# Design review of a nanobody against a YdeI/OmpD-like protein

The target is a bacterial protein, the bacteriocin resistance YdeI/OmpD-like protein.

Target sequence: METNTSIPEDLQKLFDQKETAYKNFQSFSASSKRIILEWILKAKKTETREKRIVHTVELAERNIKANH

Starting nanobody, numbered sequentially along the chain: EVQLVESGGGLVQPGGSLRLSCAASGFEFRFYFMSWVRQAPGKGLEWIGRISVFGNTKYNPSLKSLVTISRDNSKNTLYLQMNSLRAEDTATYYCARDDPAKVDSDDYLEALGYWGQGTTVTVSS

Computed backbone of the complex, before any changes:
């Protein structure tokens, strides 16, 4: 399992359409971003992963860290 | 203001088909998971299925062969295609928006934050 510090393609697609969310997410500390990305990766079901991605972007739009 | 307005209900004969629509407004439709739910007269709520922002669907196993959920993000519209309808499919059908804050819920009905008014489907000869 490789490091999860990079933004996966599915999450990036939503960030591409939500510029404020992307900017805010990239401003989170490295440890905060890693916690969020690991949480998304740990989803065992595709549905759970998709919900975690959507939630991450929605909260980042408001400068709020998901899973914290 | 979030609004969900279902349409397309009516009387249909057994074995028939019907497509329901749900017009969404007041939110960025393309970024929300959406569900269909139904309630037969005198019965509880029954979750039909869900479609993700990426277009992936999940269905109640008991209904999977009868229904197809789709969305058209350019029209802010959710669809439910129903085929081979039976008398027990008589119900009020609701469109609902998933609550993003309930990401880990295994209760599909509990995860729904906003509901439409419903459209009634009657399957009768």
């Amino acid at each position: 399992m490789e490091t999860n510090t990079s933004i996966p393609e599915d999450l990036q697609k939503l960030f591409d359409q939500k510029e404020t969310a992307y900017k805010n997410f990239q401003s989170f500390s490295a440890s905060s971003k890693r916690i969020i990305l690991e949480w998304i990766l740990k989803a065992k079901k595709t549905e759970t992963r998709e919900k975690r991605i959507v939630h991450t972007v929605e909260l980042a739009e408001r400068n709020i860290k998901a899973n914290h | 203001e979030v609004q969900l307005v279902e349409s397309g209900g009516g009387l249909v004969q057994p074995g028939g088909s019907l497509r329901l629509s749900c017009a969404a407004s007041g939110f960025e439709f393309r970024f929300y998971f959406m569900s269909w739910v139904r309630q037969a007269p005198g019965k509880g709520l029954e979750w039909i299925g869900r479609i993700s922002v990426f277009g992936n669907t999940k269905y109640n196993p008991s209904l999977k062969s009868l229904v197809t959920i789709s969305r058209d993000n350019s029209k802010n519209t959710l669809y439910l295609q129903m085929n081979s309808l039976r008398a027990e499919d008589t119900a009020t059908y609701y469109c609902a928006r998933d609550d993003p804050a309930k990401v880990d819920s295994d209760d599909y009905l509990e995860a729904l934050g906003y509901w439409g008014q419903g459209t009634t489907v009657t399957v009768s000869s």

All structures and binding changes described here are computed predictions, not measurements.

1. The first variant makes two CDR3 replacements, K102Q and V103F, in the starting design, which serves as the baseline. Binder K102 grazes target K51, while V103 rests against target W39, K51, R52 and H55. The binder is predicted to underperform the baseline. No reliable pose emerges, so neither replacement can be blamed alone, though phenylalanine may be too bulky for the valine's site.

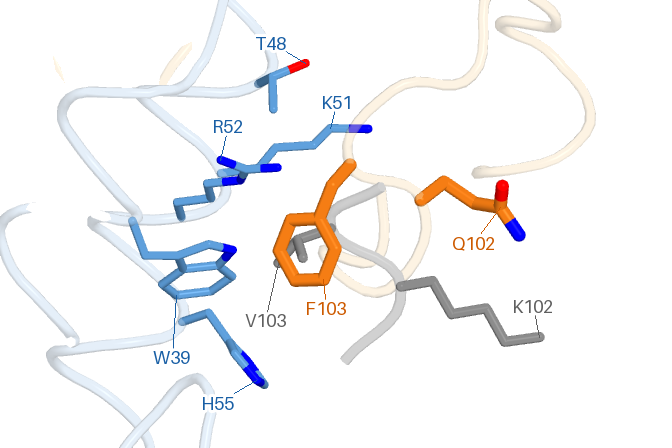
V103F and K102Q near target W39, K51, R52 and H55, with old side chains gray, new ones orange and target residues blue. In every panel, a dashed line is a polar contact in that particular model; the text goes by what most predictions agree on, which may be fewer bonds.

2. E28T in CDR1 comes with D98E and A111L in CDR3. Binder E28 and D98 form salt bridges with target K18 and K51 respectively, and A111 brushes that same K51. Relative to the baseline, the set is predicted to disfavor complex formation. The binder cannot be placed with confidence, leaving the cause unresolved.

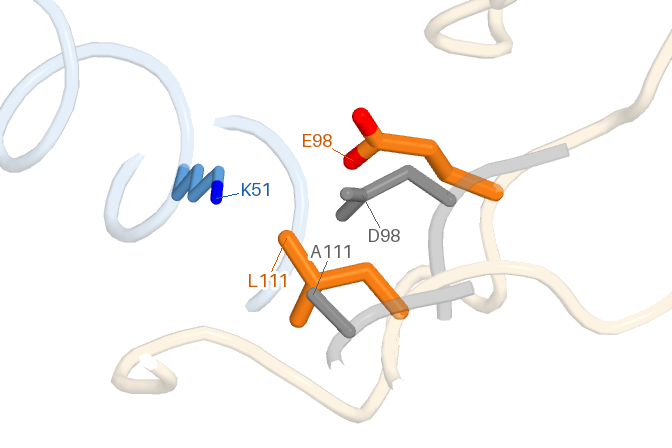
D98E and A111L beside target K51.

3. E28T is now combined with V53P in CDR2 and S105E in CDR3. Binder E28 pairs with target K18, V53 lies against target V54, and S105 just reaches target K51. This binder is a stronger predicted hit and becomes the baseline. T28 only skims target Q17 and K18, P53 still meets target V54, and E105 has no steady partner. Binder F31 trades target Q17 for V54 and V57, while binder R30 settles against Q17. Binder K58 loses an unfavorable approach to target K45, and D104 loses its salt bridge to target R52. Better nonpolar packing and less repulsion may explain the gain, but no single replacement can claim it.

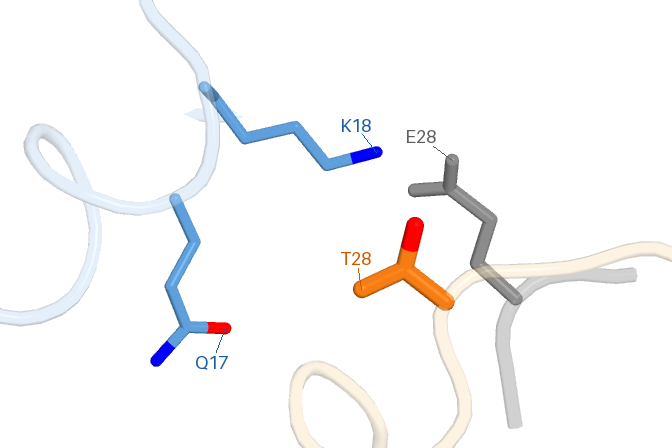
E28T beside target Q17 and K18.

4. F31L replaces a CDR1 ring that spans target L14, K18, V54, V57 and E58. Against the target, this variant is predicted to perform far worse than the baseline. It yields no trustworthy pose, so contacts cannot explain the drop. Keeping the position hydrophobic is apparently not enough.

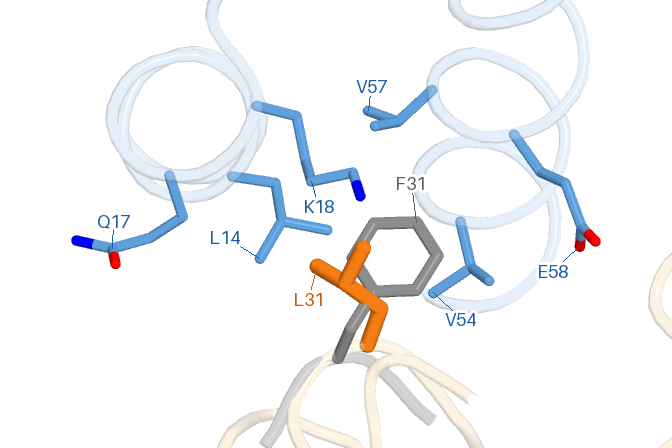
F31L among target L14, Q17, K18, V54, V57 and E58.

5. F31V puts valine in place of the same ring, with its contacts from target L14 across to E58. The binder is predicted to outperform the baseline by a wide margin, and the replacement is carried forward. V31 nestles against target L14, Q17 and K18, and binder T28 now rests on K18 too. Since leucine fares so differently, shape probably matters: a short, beta-branched side chain may let CDR1 sit closer to this edge of the site.

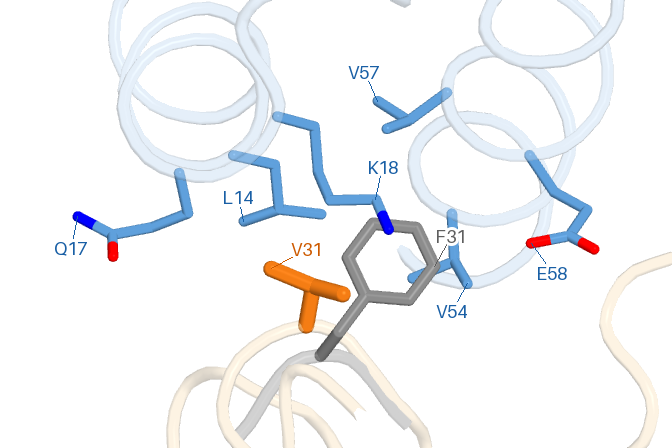
F31V among target L14, Q17, K18, V54, V57 and E58.

6. T28E and V31F restore two starting residues, alongside D98E. Binder T28 touches target K18, V31 touches target L14, Q17 and K18, and D98 now has no lasting contact. Relative to the baseline, the combination is predicted to strongly disfavor complex formation. There is no dependable pose. Undoing the valine is a likely contributor, given variant 5, although the other replacements may add to the loss.

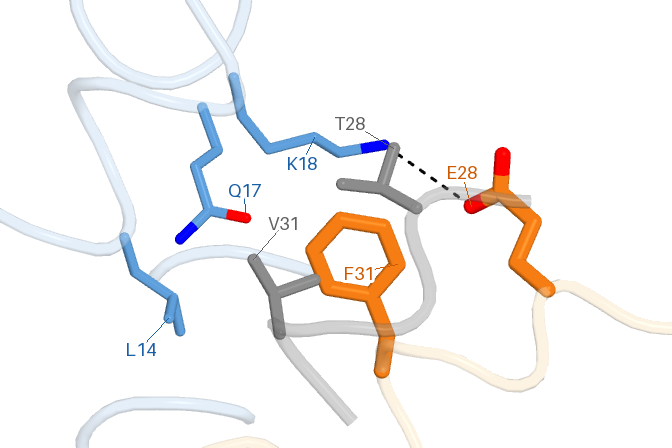
V31F and T28E beside target L14, Q17 and K18.

7. F54Y, A101H and V103W enlarge three side chains. In CDR2, F54 lies against target D10, K13, L14 and E50; in CDR3, A101 grazes target H55 and V103 contacts target K51, R52 and H55. This binder is a far weaker predicted hit than the baseline. Y54 hydrogen-bonds to the backbone of target D10 but leaves K13, H101 brushes target E58, and W103 loses target H55. Binder Y32 also loses its hydrogen bond to target E58. The added bulk may disturb the fit more than a new hydrogen bond can repay.

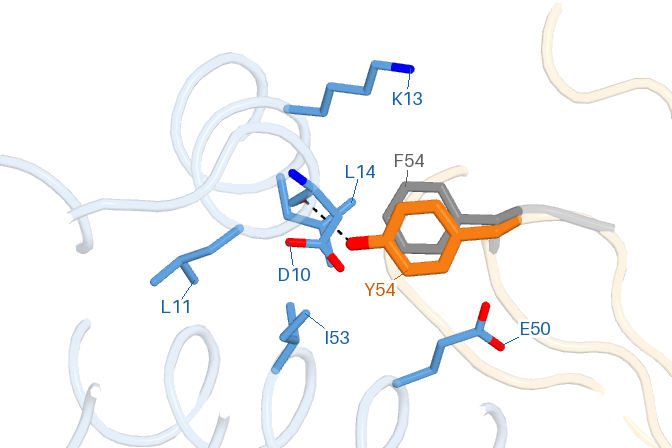
F54Y near target D10, K13, L14 and E50.

8. F33L in CDR1 accompanies R50E and K58G in CDR2. Binder F33 covers target E47, E50, K51 and V54. R50 and K58 both form salt bridges with target E47, though R50 also sits near the like-charged target K51. Against the target, the variant is expected to perform far worse than the baseline. No confident placement results. A plausible cause is that both positive partners of target E47 disappear and an acid arrives in their place, though losing the ring may also matter.

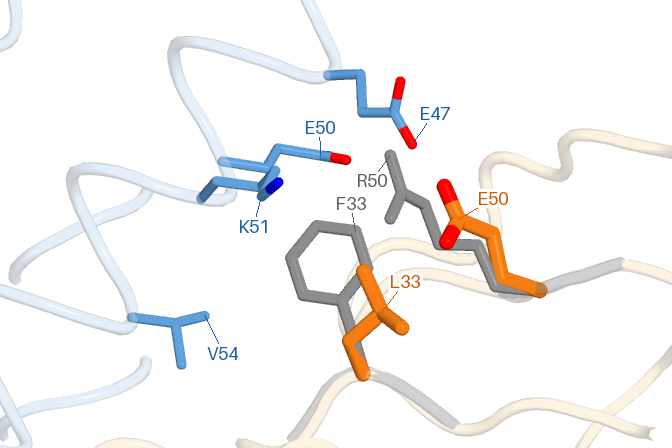
F33L and R50E, laid onto the baseline pose, near target E47, E50, K51 and V54.

9. V31T and P100N make two nonpolar positions polar. Binder V31 sits against target L14, Q17 and K18, while P100 in CDR3 rests on target V54 and E58 and hydrogen-bonds through its backbone to target H55. The binder is predicted to underperform the baseline by a large margin. T31 loses target K18. N100 keeps the backbone bond, leans on target V54 and H55, and adds a hydrogen bond to the backbone of target K51, but leaves E58. Binder D104 regains its salt bridge to target R52. These polar gains may not cover the lost packing and the cost of stripping water from polar groups.

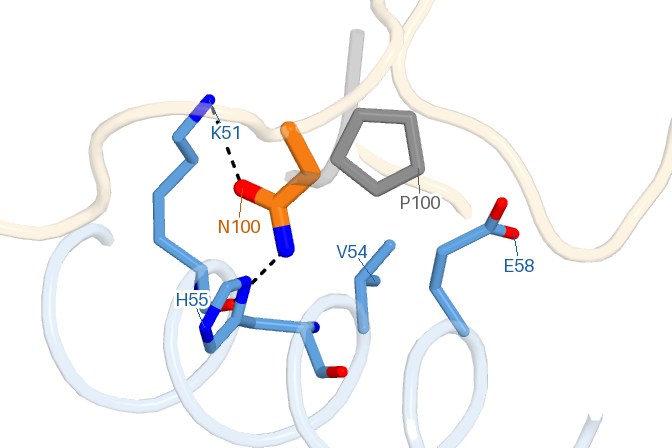
P100N near target K51, V54, H55 and E58.

10. T28E and F54W alter the threonine resting on target K18 and the ring lying against target D10, K13, L14 and E50. Relative to the baseline, the pair is predicted to heavily disfavor complex formation. The pose is too uncertain to read. Tryptophan may overfill the site, which would fit the tyrosine-containing variant 7, but neither ring is tested alone.

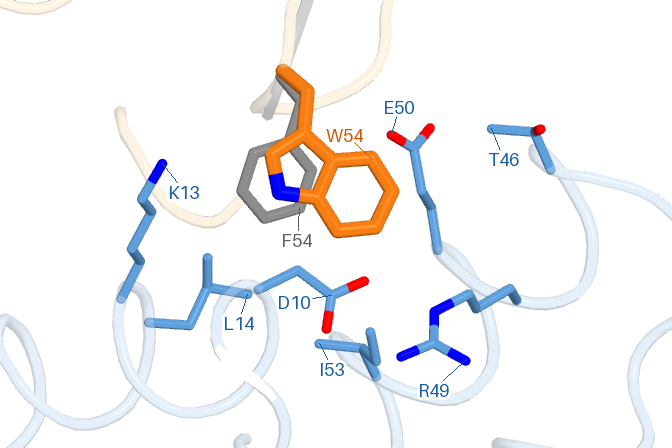
F54W, laid onto the baseline pose, near target D10, K13, L14 and E50.

11. R50S and P53R move an arginine within CDR2. Binder R50 pairs with target E47 close to target K51, and P53 lies on target V54. The result is a much weaker predicted hit than the baseline. The binder adopts a different pose, in which S50 has no stable contact and R53 forms a salt bridge with target E50 while touching V54. The new ion pair seems a poor substitute for the original arrangement.

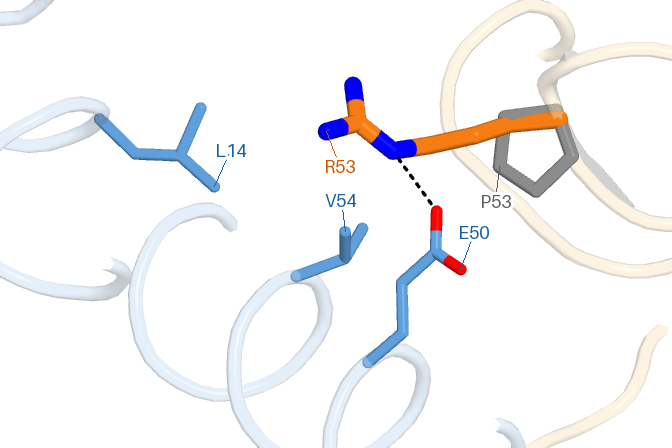
P53R near target L14, E50 and V54, with the baseline binder laid onto the variant's pose.

12. A101S adds a hydroxyl to a CDR3 alanine that only grazes target H55. Against the target, this variant is predicted to perform far worse than the baseline. S101 makes glancing contact with target W39, R52 and N67. Such faint contacts do not explain so large a loss.

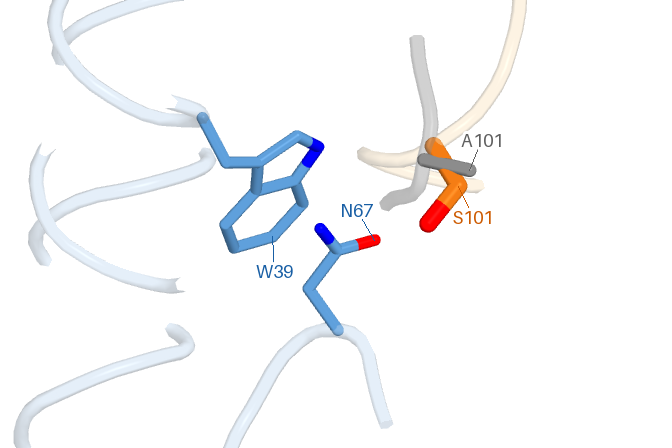
A101S near target W39 and N67, with the baseline binder laid onto the variant's pose.

13. T28Y enlarges the residue resting on target K18, and V103S shrinks the one against target K51, R52 and H55. The binder is predicted to fall far short of the baseline. No reliable complex is modelled. Serine may give up useful nonpolar contact with those long target side chains, but the tyrosine could equally be responsible.

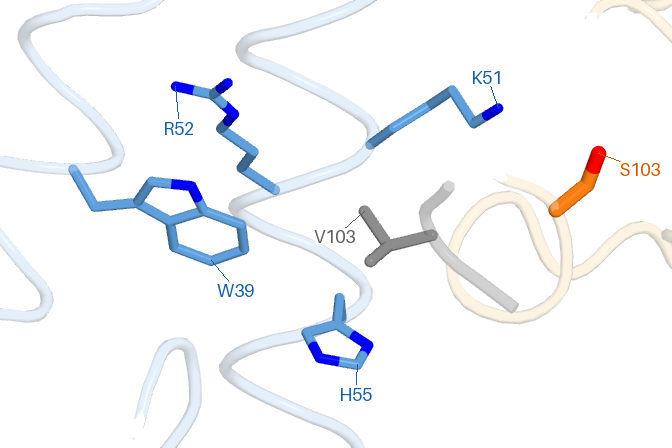
V103S, laid onto the baseline pose, near target W39, K51, R52 and H55.

14. D98E and A111L change two CDR3 residues that have no persistent target contact in the baseline. Relative to that baseline, the pair is predicted to favor complex formation, and both are carried forward. Neither E98 nor L111 gains a steady partner, so any benefit is presumably indirect, perhaps through the shape of the loop. The same pair is part of the unfavorable variant 2, which suggests that its effect depends on the surrounding sequence.

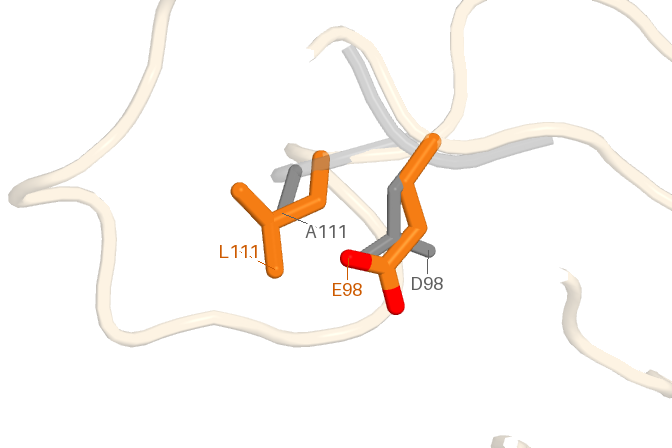
D98E and A111L, with no target residue close enough to be drawn.

15. A101S returns, together with G113A in CDR3. Binder A101 now skims target H55, E58 and R62, and G113 has no regular contact. This binder is predicted to be a comparable hit to the baseline, which stays in place. S101 keeps those light contacts and also brushes target L59, while A113 has no steady partner. The contrast with variant 12 may reflect the altered CDR3 background or compensation by G113A.

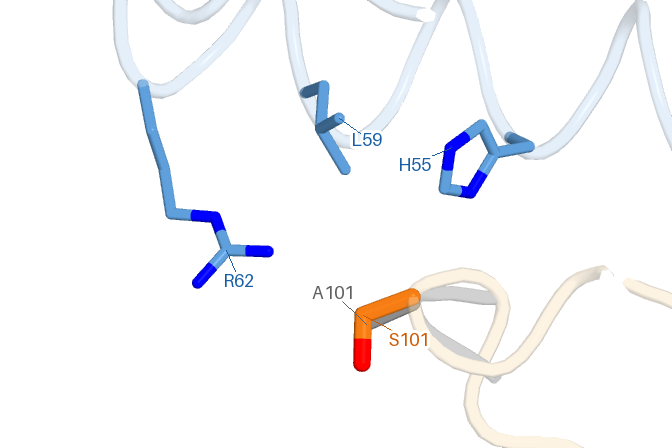
A101S near target H55, L59 and R62.

16. P53V is combined with A101S and Y108D. Binder P53 rests on target V54; in CDR3, A101 lightly touches target H55, E58 and R62, and Y108 just reaches target E47. Against the target, the variant is predicted to perform worse than the baseline. V53 still meets target V54, S101 grazes target H55 and R62, and D108 has no lasting contact. Binder E98 gains a salt bridge to target K51, but K58 loses its bridge to target E47 and N56 stops packing against target E50. Proline may help hold CDR2 in position for those contacts, although its effect is not isolated.

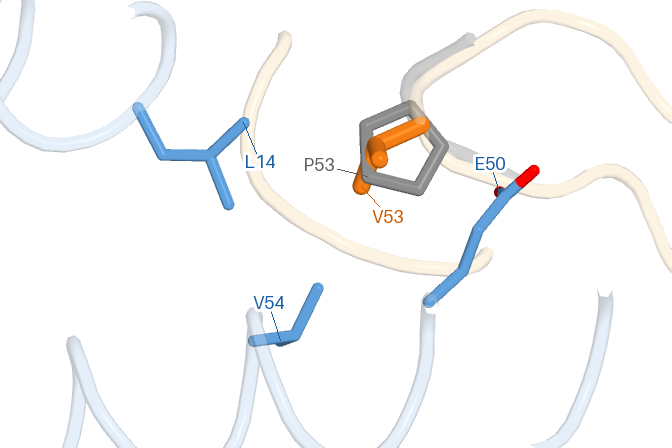
P53V near target L14, E50 and V54.

17. E105Y and Y108D replace CDR3 residues that make only slight contact with target K51 and E47 respectively. The binder is predicted to perform like the baseline, which is retained. Neither new residue engages the target steadily, and binder E98 again gains a salt bridge to target K51. These peripheral positions appear tolerant, and the extra bridge brings no evident net benefit.

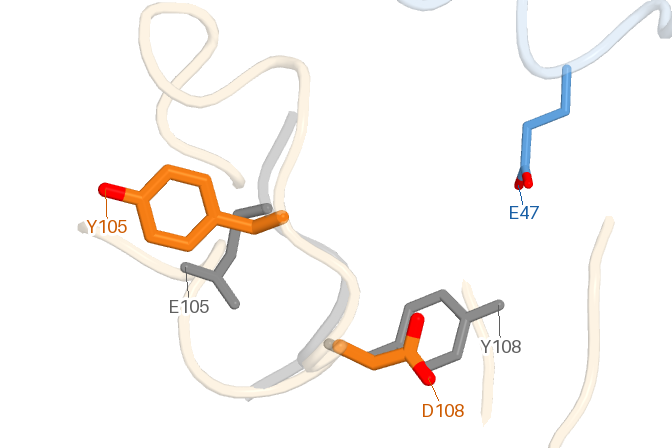
E105Y and Y108D beside target E47.

18. F33Y and A101H alter the ring lying across target E50, K51 and V54 and the alanine skimming target H55, E58 and R62. Relative to the baseline, the pair is predicted to strongly disfavor complex formation. No pose can be trusted. The added hydroxyl may fit poorly against the helix, but A101H also appears in the unfavorable variant 7, so the cause remains open.

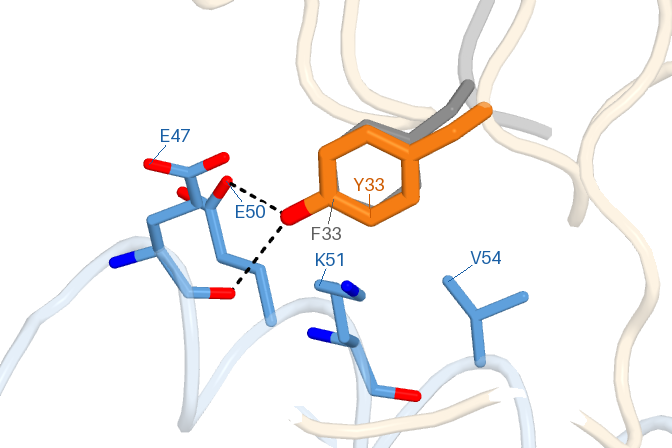
F33Y near target E47, E50, K51 and V54.

The best design overall is variant 14, which carries E28T, F31V, V53P, D98E, S105E and A111L. It is predicted to bind far better than the starting nanobody, and its interface is modelled with confidence.

Final sequence: EVQLVESGGGLVQPGGSLRLSCAASGFTFRVYFMSWVRQAPGKGLEWIGRISPFGNTKYNPSLKSLVTISRDNSKNTLYLQMNSLRAEDTATYYCAREDPAKVDEDDYLELLGYWGQGTTVTVSS

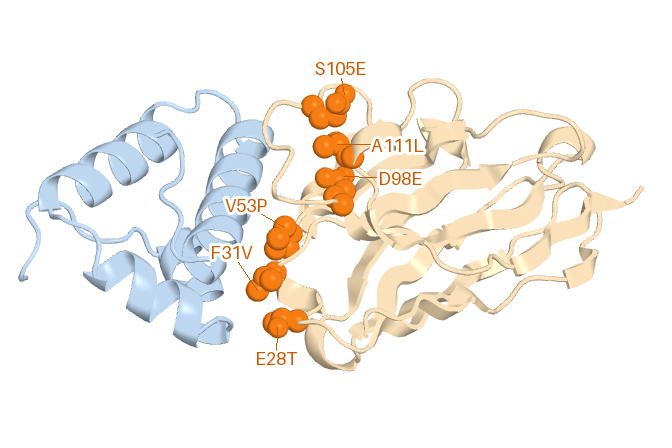
The final complex, with the target pale blue, the binder pale orange and side chains that differ from the start as orange spheres.

The predictions favor compact nonpolar side chains against this largely helical site. The clearest case is binder position 31, where valine against target L14, Q17 and K18 does far better than phenylalanine or leucine, flanked by binder T28 and R30. Binder P53 and P100 rest on target V54, and V103 fits against target W39, K51, R52 and H55. Phenylalanine remains the preferred residue at binder position 33, over target E50, K51 and V54, and at position 54, beside target D10, K13, L14 and E50. Apart from position 31, these preferences rest on variants with several replacements.

Around that packing, the favored design keeps positive binder residues R50 and K58 facing target E47, and hydrogen-bonding S52 and N56 facing target E50. The predictions argue against removing those positive charges, enlarging binder positions 54 and 103, or making positions 31, 100 and 103 polar. An extra hydrogen bond or salt bridge is no assurance of better predicted binding. CDR3 positions with little direct contact, including 98, 101 and 111, can still matter, and are best reassessed whenever the surrounding sequence changes.